Side-chain chemistry of a minibinder against a response regulator receiver domain

A surface that places carboxylates beside aliphatic side chains poses an awkward chemical problem, because nonpolar groups profit from leaving water whereas charged groups pay for it. The site considered here, on a response regulator receiver domain-containing protein from Oxalobacteraceae, is such a surface: its helices expose aspartate, glutamate, leucine, isoleucine and methionine, bordered by largely polar loops. All structures are computed, and each effect on binding is a judgement drawn from the predicted interface, with no measurement behind it.

The target sequence, which may be one domain of the protein, is: MSPAHHTRVLIVDDNRDAADLLSELLIINGYTTRTAYDGFMALDAAMSFEPEIVILDLGMPKYSGNEVAPMLRQVKKLENAYIIALTAWGDAESRALTSRTGFDLHLTKSVTMQELLGAVKAGRMRSATL

The starting design, a minibinder of 71 residues, is: PPPPELSDEQLRQIGAIVSRLINRRLRRGDPEGTVLARLLYEAGYLLPDYDPELYRDEDGEPAVRFVPKPQ

Folding the sequences together gives this model.
Amino acid sequence: MSPAHHTRVLIVDDNRDAADLLSELLIINGYTTRTAYDGFMALDAAMSFEPEIVILDLGMPKYSGNEVAPMLRQVKKLENAYIIALTAWGDAESRALTSRTGFDLHLTKSVTMQELLGAVKAGRMRSATL
Amino acid sequence: PPPPELSDEQLRQIGAIVSRLINRRLRRGDPEGTVLARLLYEAGYLLPDYDPELYRDEDGEPAVRFVPKPQ
């Protein structure tokens, strides 16, 4: 039985099946979640849900994660949010870009469930120590 | 040392999640083949040591369980 975390996680991915699966996985691990399937939904949800952790797909068609993350960082309520980038690409240039645009961690979309849960837990623990 | 393994309870919970998502998409009218292909593809990355096993549940609805891959 997973402990209750109360930690709020926003998942942003235009692939609804991936987003919904990840959302349900986090729920059974004790997180409170919301999904957003495009950048506009993500900005709206960020203001109303006030996530502590954001998992953000960089490859979305209208507002890429590189465009959304700086906008999220300008929201006062999210200044300390832990933002995880998900991408199909893991090259050094992509990682350098995400470091410049306000992401805290960069993962490829091929990560296992245990790796992803570990990254989310690290974001939760980082928040708890600030 | 070997990678951490999922418990039988965790595997049952993940199977239930995938089954619930499949049925929600089917009730929405999405094509069955597409729903299965997409959800099982995503689950395959998350559970690399397990195979999905399709079956019909007690109500006759499509369902999934995850079993260890053969050695």

The starting design cannot be placed on the target with confidence. Each trial introduces mutations into the best design so far and is compared with it, and mutations always refer to the binder.

Trial 1 combines p.Pro4Val, p.Leu21Ala and p.Leu46Phe, and the variant is predicted to bind less strongly than the starting design. The mutations free a loop from the constraint of proline, shorten a nonpolar side chain in helix 1 and put an aromatic ring in helix 2. Neither design docks reliably, so contacts cannot explain the decline, and the starting design is kept.

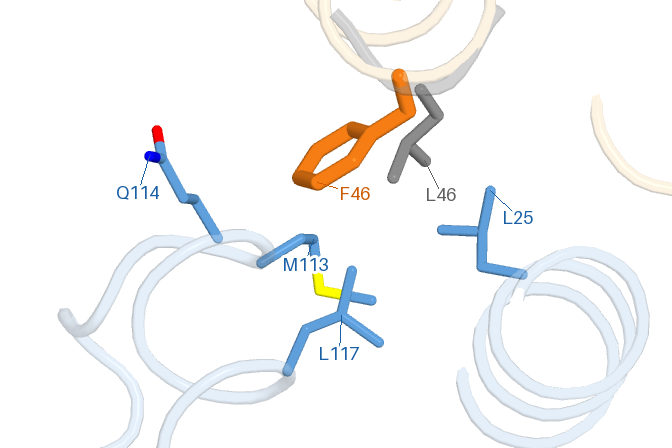
Superposed view of p.Leu46Phe near target Leu25, Met113, Gln114 and Leu117, with the old side chain gray, the new one orange and target residues blue. In every panel, a dashed line is a polar contact in that particular model; only those that persist from model to model count as bonds in the text.

In trial 2, modelling suggests that upon p.Arg25Tyr and p.Leu47Tyr the binder loses affinity. Phenol rings replace a positive charge in helix 1 and an aliphatic side chain in a loop. The placement is again uncertain before and after, which leaves the cause open, and both mutations are dropped.

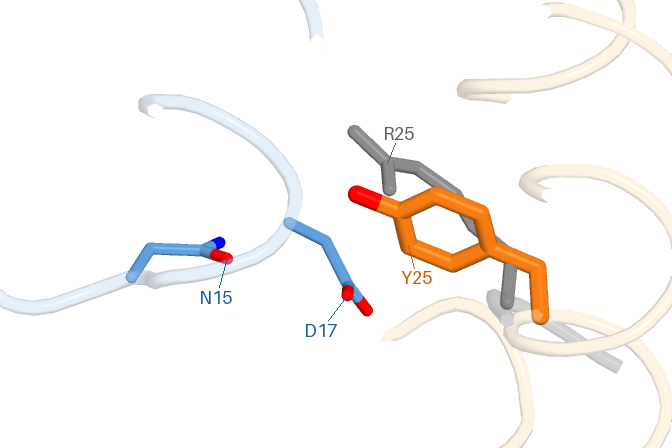
Superposed view of p.Arg25Tyr near target Asn15 and Asp17.

Trial 3 introduces p.Leu39Phe and p.Glu42Gln, and the prediction places the variant below the starting design. Helix 2 gains aromatic bulk and exchanges a carboxylate for a neutral amide. No dependable complex emerges to interpret, and the starting design stands.

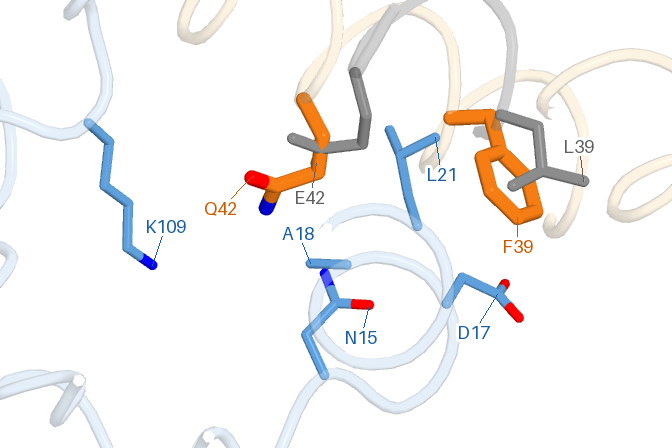
Mutations p.Glu42Gln and p.Leu39Phe with target Asn15, Asp17, Ala18, Leu21 and Lys109.

In trial 4, p.Ile14Val and p.Ala43Val appear in the model to leave the binder better at binding, and it now takes up a defined position. Binder Val14, in helix 1, rests against target Leu25 and Met113, while binder Val43, in helix 2, meets target Leu21. One side chain shrinks and the other grows, and both present hydrocarbon to hydrocarbon. A closer fit to this nonpolar patch is a plausible reason, although the trial does not separate the mutations. Both are carried forward.

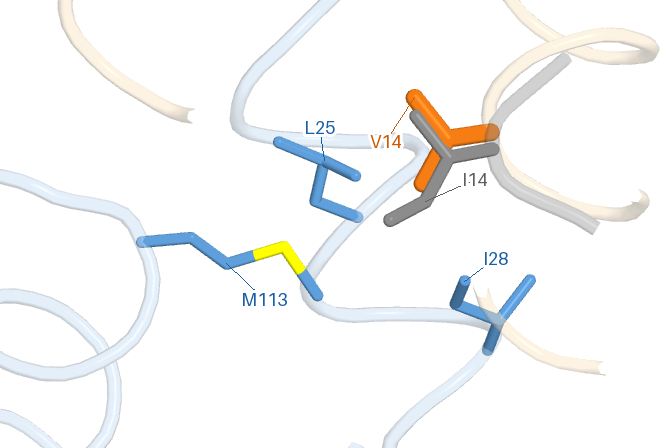
Mutation p.Ile14Val with target Leu25, Ile28 and Met113.

Trial 5 assesses p.Ile17Val with p.Leu47Tyr; the variant is predicted to bind far more strongly than the best design so far. In helix 1, the smaller Val17 preserves the contacts of isoleucine with target Glu24, Leu25 and Ile28. In the loop, binder Leu47 reaches only target Met113, whereas Tyr47 also covers target Leu25. Elsewhere, binder Leu21 comes against target Glu24 and binder Arg24 forms a salt bridge with it, while binder Leu6 and Gln13 leave target Met113 and Ile28, respectively. Broader nonpolar coverage and added charge pairing may both contribute, but neither mutation can be credited alone. Both are retained.

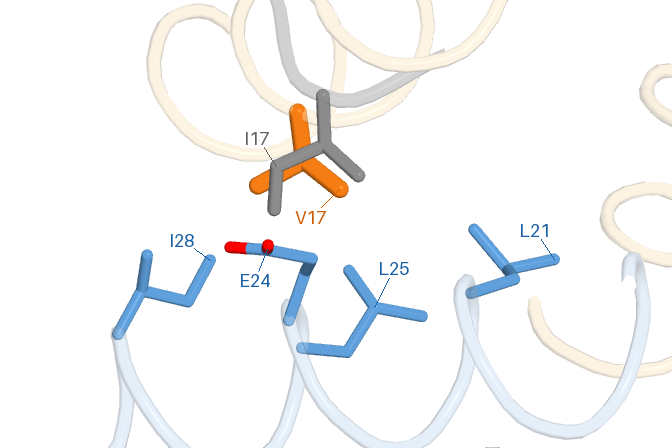
Mutation p.Ile17Val with target Leu21, Glu24, Leu25 and Ile28.

In trial 6, modelling suggests that p.Arg20Asp and p.Arg25Leu cost the binder much of its affinity. Beforehand, these helix 1 arginines form salt bridges, Arg20 with target Glu24 and Arg25 with target Asp17 and Asp20. Aspartate would face a like charge, and leucine offers a carboxylate no polar partner, which probably explains why the variant has no reliable placement. It is discarded.

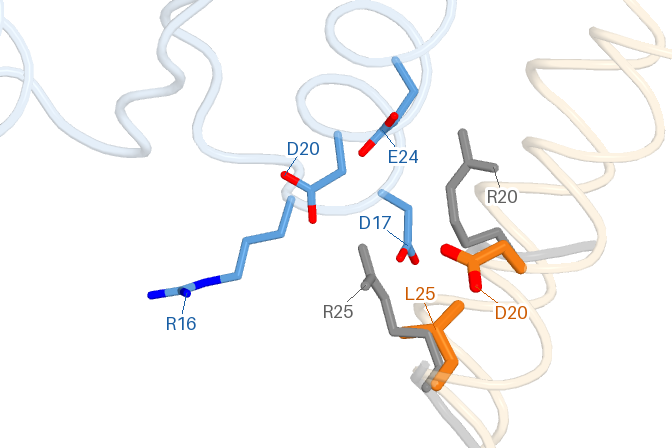
Superposed view of p.Arg25Leu and p.Arg20Asp near target Arg16, Asp17, Asp20 and Glu24.

Trial 7 pairs p.Glu5Asp with p.Arg25Tyr, and predicted binding falls far below that of the best design so far. Binder Glu5 lies in a loop without lasting target contact, and aspartate conserves its charge. Suspicion therefore falls on the neutral tyrosine, which cannot reproduce the salt bridges to target Asp17 and Asp20. The docking becomes uncertain, and the variant is set aside.

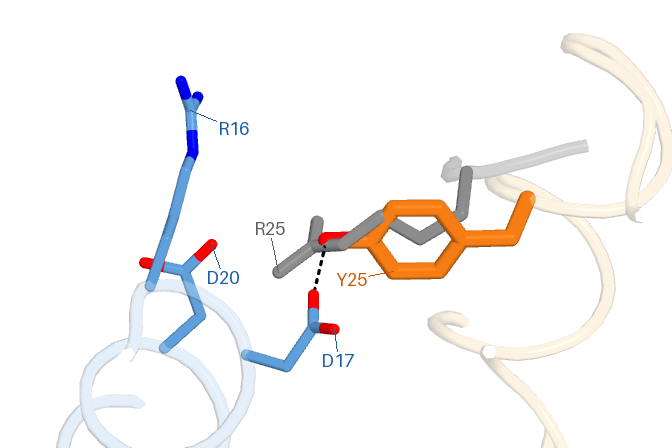
Mutation p.Arg25Tyr with target Arg16, Asp17 and Asp20.

In trial 8, p.Arg25Ile and p.Val43Asn leave the modelled binder far worse at binding. Isoleucine removes the same charge pairing, and asparagine puts a polar amide where valine grazes target Leu21. Either mismatch could account for the loss of a defined complex, and neither mutation is kept.

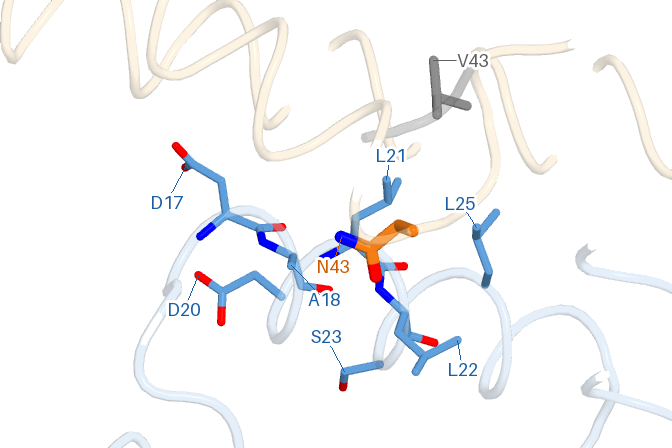
Superposed view of p.Val43Asn near target residues including Ala18, Leu21 and Leu25.

Trial 9 assesses p.Glu5Asp, p.Arg28Glu and p.Tyr45Lys; the variant is predicted to bind more strongly than the best design so far. Binder positions 5 and 28 have no persistent target contact before or after. In helix 2, Tyr45 lies against target Ser110, whereas the flexible Lys45 only brushes target Ser110, Val111 and Thr112. Binder Arg25 also gains a hydrogen bond to the backbone of target Arg16. Reversing the charge at position 28, about one helical turn away, might help to orient Arg25, but the contacts do not identify the responsible mutation. All three are carried forward.

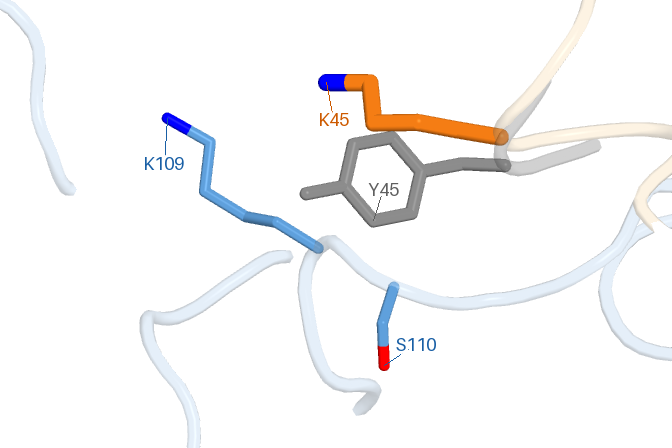
Mutation p.Tyr45Lys with target Lys109 and Ser110.

In trial 10, modelling of p.Arg25Tyr with p.Asp49Asn suggests a large loss of affinity. Binder Asp49 is a loop residue with no regular partner on the target, whereas Arg25 now engages the backbone of target Arg16 as well as target Asp17 and Asp20. Removal of the arginine is the likelier reason that the variant finds no settled position, and the mutations are dropped.

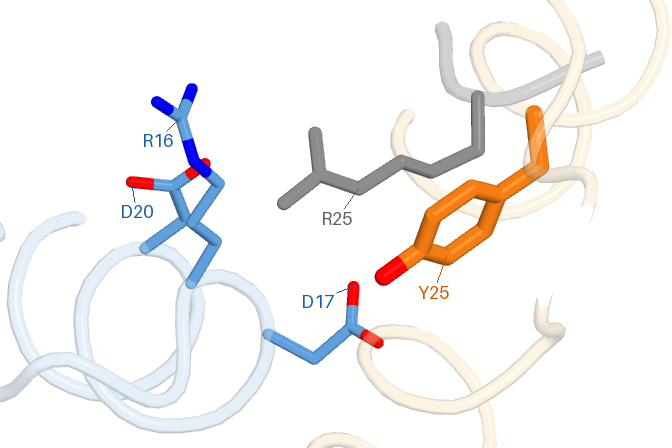
Superposed view of p.Arg25Tyr near target Arg16, Asp17 and Asp20.

Trial 11 combines p.Arg12Glu, p.Arg25Tyr and p.Pro52Leu, and the prediction places it far below the best design so far. Neither binder Arg12, in helix 1, nor Pro52, in strand 1, consistently touches the target. The uncertain docking again points to the lost salt bridges of Arg25, although effects on overall charge or folding cannot be excluded. The variant is not retained.

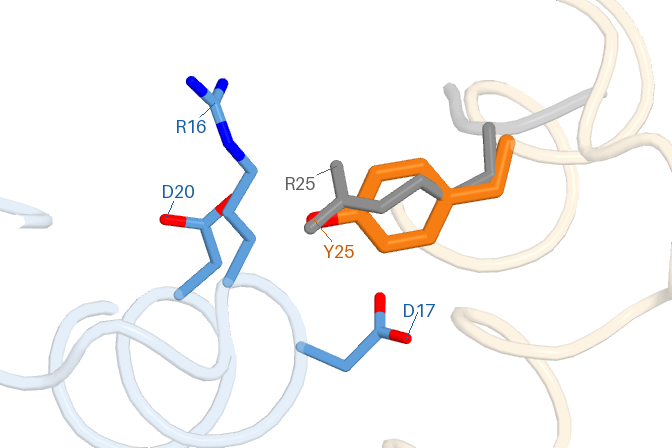
Mutation p.Arg25Tyr in superposition, with target Arg16, Asp17 and Asp20.

In trial 12, p.Arg25Tyr and p.Phe66Leu appear in the model to leave the binder worse at binding, though the complex stays defined. Binder position 66, in strand 2, has no stable target contact. Tyr25 leans on target Arg16 and Asp17 and hydrogen-bonds to target Asp20, presumably an incomplete substitute for charge pairing. Binder Glu28 gains a salt bridge with target Arg16, while binder Glu42 loses its hydrogen bond to target Asn15. Why the decline is milder than in trials 10 and 11 is unclear. Neither mutation is kept.

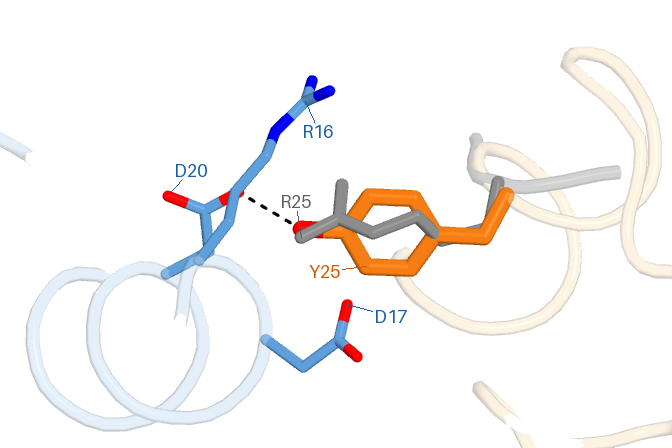
Close-up of p.Arg25Tyr beside target Arg16, Asp17 and Asp20.

Trial 13 assesses p.Arg20Asp, p.Arg24Glu and p.Leu46Arg; the variant is predicted to bind far less strongly than the best design so far. Binder Arg20 pairs with target Glu24, and binder Arg24 with target Asp20 and Glu24, so acids here would turn attraction into repulsion. Binder Leu46 nestles against target Leu21 and Met113 and shares a backbone hydrogen bond with the latter, and arginine would bring a charge into that nonpolar setting. With both regions disturbed, the loss of a credible placement cannot be apportioned. The variant is discarded.

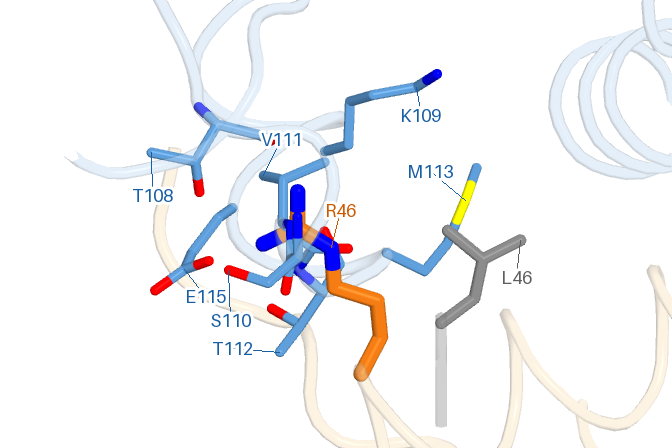
Superposed view of p.Leu46Arg near target residues including Ser110, Val111, Thr112 and Met113.

In trial 14, modelling suggests that upon p.Asp8Pro and p.Arg12Glu the binder retains about the same affinity. Neither helix 1 position holds a lasting contact with the target in either design. Proline is probably tolerated because it sits near the start of the helix, where its missing amide hydrogen matters little. The best design so far is unchanged.

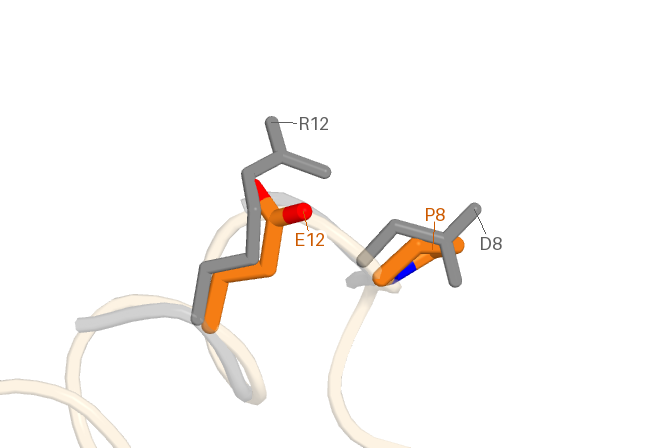
Mutations p.Asp8Pro and p.Arg12Glu, with no target residue near enough to be drawn.

Trial 15 pairs p.Arg12Glu with p.Val43Ala, and the prediction places it roughly level with the best design so far. Alanine, like valine, makes only glancing contact with target Leu21. Because this restores the starting residue, it hints that p.Ile14Val matters more in trial 4, although the surrounding sequence now differs. Arg12 and Val43 stay in the binder.

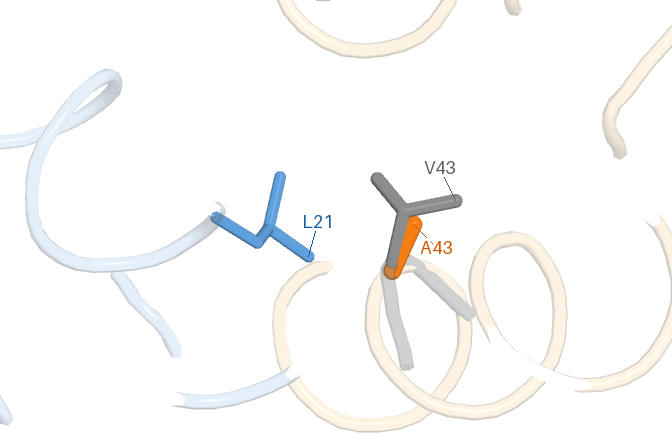
Mutation p.Val43Ala with target Leu21.

In trial 16, p.Leu39Tyr, p.Glu42Phe and p.Leu46Ser leave the modelled binder far worse at binding. All lie in helix 2. Tyr39 keeps the contact of leucine with target Asp17, adds a hydrogen bond to it and reaches target Leu21. Phe42 keeps contact with target Ala18 and extends to target Asp17 and Leu21, but forfeits the hydrogen bond to target Asn15. Ser46 preserves the backbone bond to target Met113 yet loses the packing against target Leu21 and Met113. Binder Val17 also leaves target Leu25, and binder Arg25 trades its bond to the target Arg16 backbone for packing against target Asp17. The new aromatic contacts seemingly cannot offset these losses, and the rings may displace their neighbours. The variant is dropped.

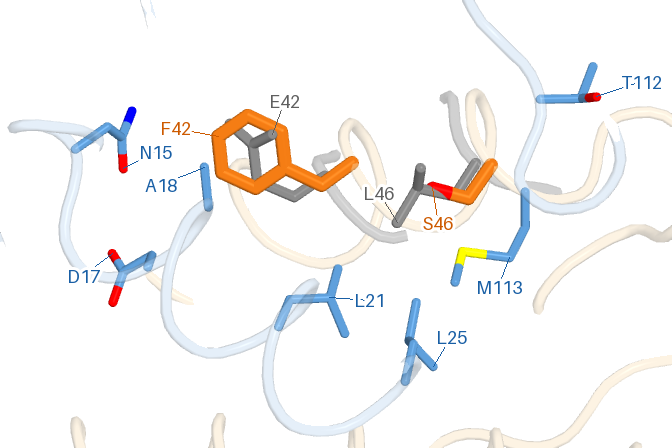
Mutations p.Glu42Phe and p.Leu46Ser with target residues including Asn15, Asp17, Ala18, Leu21 and Met113.

Trial 17 assesses p.Leu21Ile, p.Leu39Tyr and p.Pro48Leu; the variant is expected to bind far less strongly than the best design so far. Beforehand, binder Leu21 lies against target Asp20 and Leu21, binder Leu39 against target Asp17, and binder Pro48 against target Thr112. Altered branching, added bulk and a looser loop could each spoil the fit, but the variant docks too uncertainly to distinguish them. None of the mutations is kept.

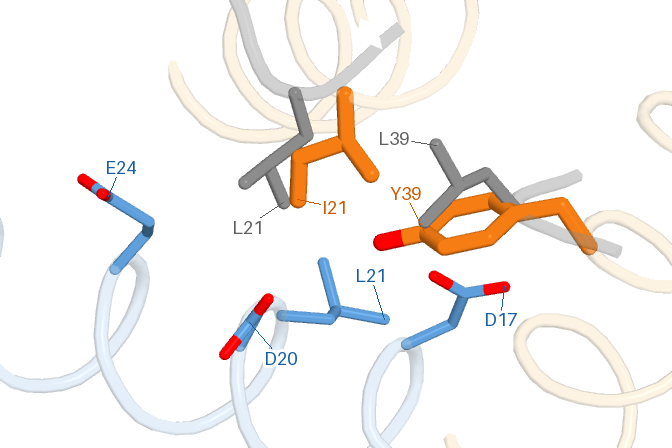
Mutations p.Leu21Ile and p.Leu39Tyr with target Asp17, Asp20, Leu21 and Glu24.

In trial 18, modelling of p.Leu21His, p.Lys45Phe and p.Leu46Asn suggests a large loss of affinity. Both binder leucines contact target Leu21, and their more polar replacements would be costlier to bury there. Phenylalanine returns a ring to the position beside target Ser110 that accommodates tyrosine in earlier designs, so the leucine replacements seem likelier to explain why no clear complex forms. The variant is set aside.

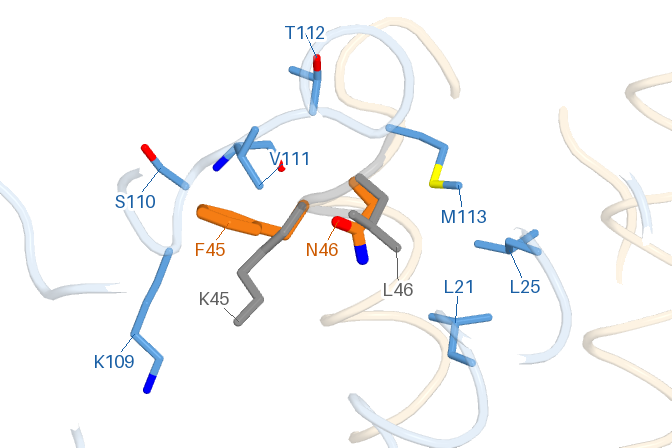
Superposed view of p.Leu46Asn and p.Lys45Phe near target residues including Leu21, Leu25, Ser110 and Met113.

Trial 19 introduces p.Leu21Glu and p.Tyr47Arg, and predicted binding lies far below that of the best design so far. Glutamate would sit beside both the acidic target Asp20 and the nonpolar target Leu21, while arginine replaces the ring covering target Leu25 and Met113. Repulsion and charge burial are plausible reasons that the binder can no longer be placed reliably. Neither mutation is kept.

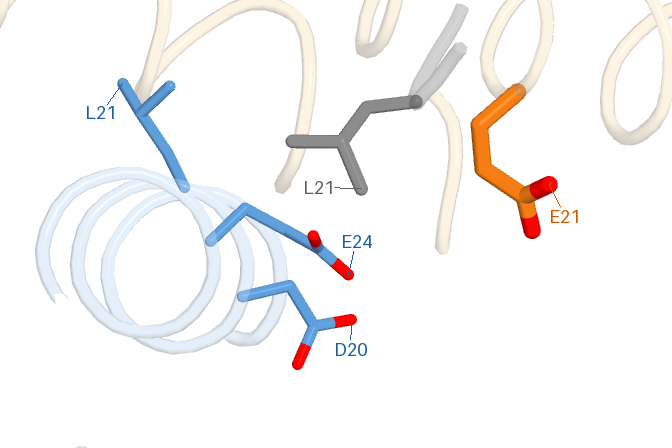
Superposed view of p.Leu21Glu near target Asp20, Leu21 and Glu24.

The best design overall is that of trial 9, which carries p.Glu5Asp, p.Ile14Val, p.Ile17Val, p.Arg28Glu, p.Ala43Val, p.Tyr45Lys and p.Leu47Tyr. It is predicted to bind far better than the starting design, through a confidently modelled interface.

Its sequence is: PPPPDLSDEQLRQVGAVVSRLINRRLREGDPEGTVLARLLYEVGKLYPDYDPELYRDEDGEPAVRFVPKPQ

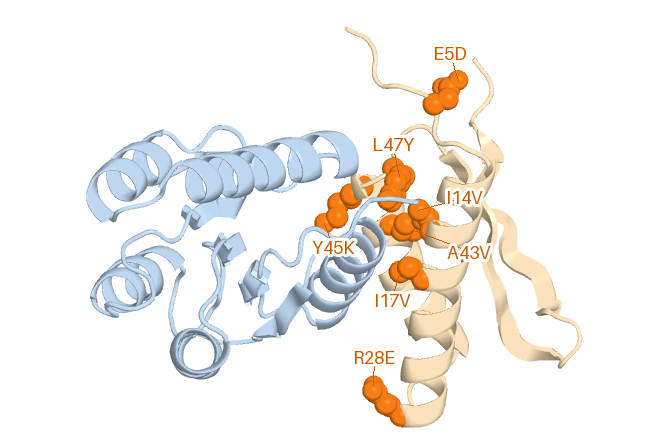
The whole final complex, with the target pale blue, the binder pale orange and the side chains that differ from the start as orange spheres.

The predictions favor a binder that answers the acidic and nonpolar parts of this site separately. Target Asp17, Asp20 and Glu24 call for positive charge, supplied by binder Arg20, Arg24 and Arg25 in helix 1 and by the untested Arg38 in helix 2. The evidence is strongest for Arg25, since every variant that replaces it fares worse, whatever the accompanying mutations. Target Leu21, Leu25, Ile28 and Met113 call for closely fitting, largely nonpolar side chains: valine at binder positions 14 and 17, leucine at 21 and 46, and tyrosine at 47. Binder Leu39, Glu42 and Pro48 complete the rim, and the backbone of Leu46 hydrogen-bonds to that of target Met113, while binder positions 8, 12 and 43 tolerate some change. Because mutations are always tested together, these preferences remain inferences. The predictions disfavor neutral or acidic replacements for the bridging arginines, polar or charged groups on the nonpolar patch and, more tentatively, aromatic bulk at binder positions 39 and 42.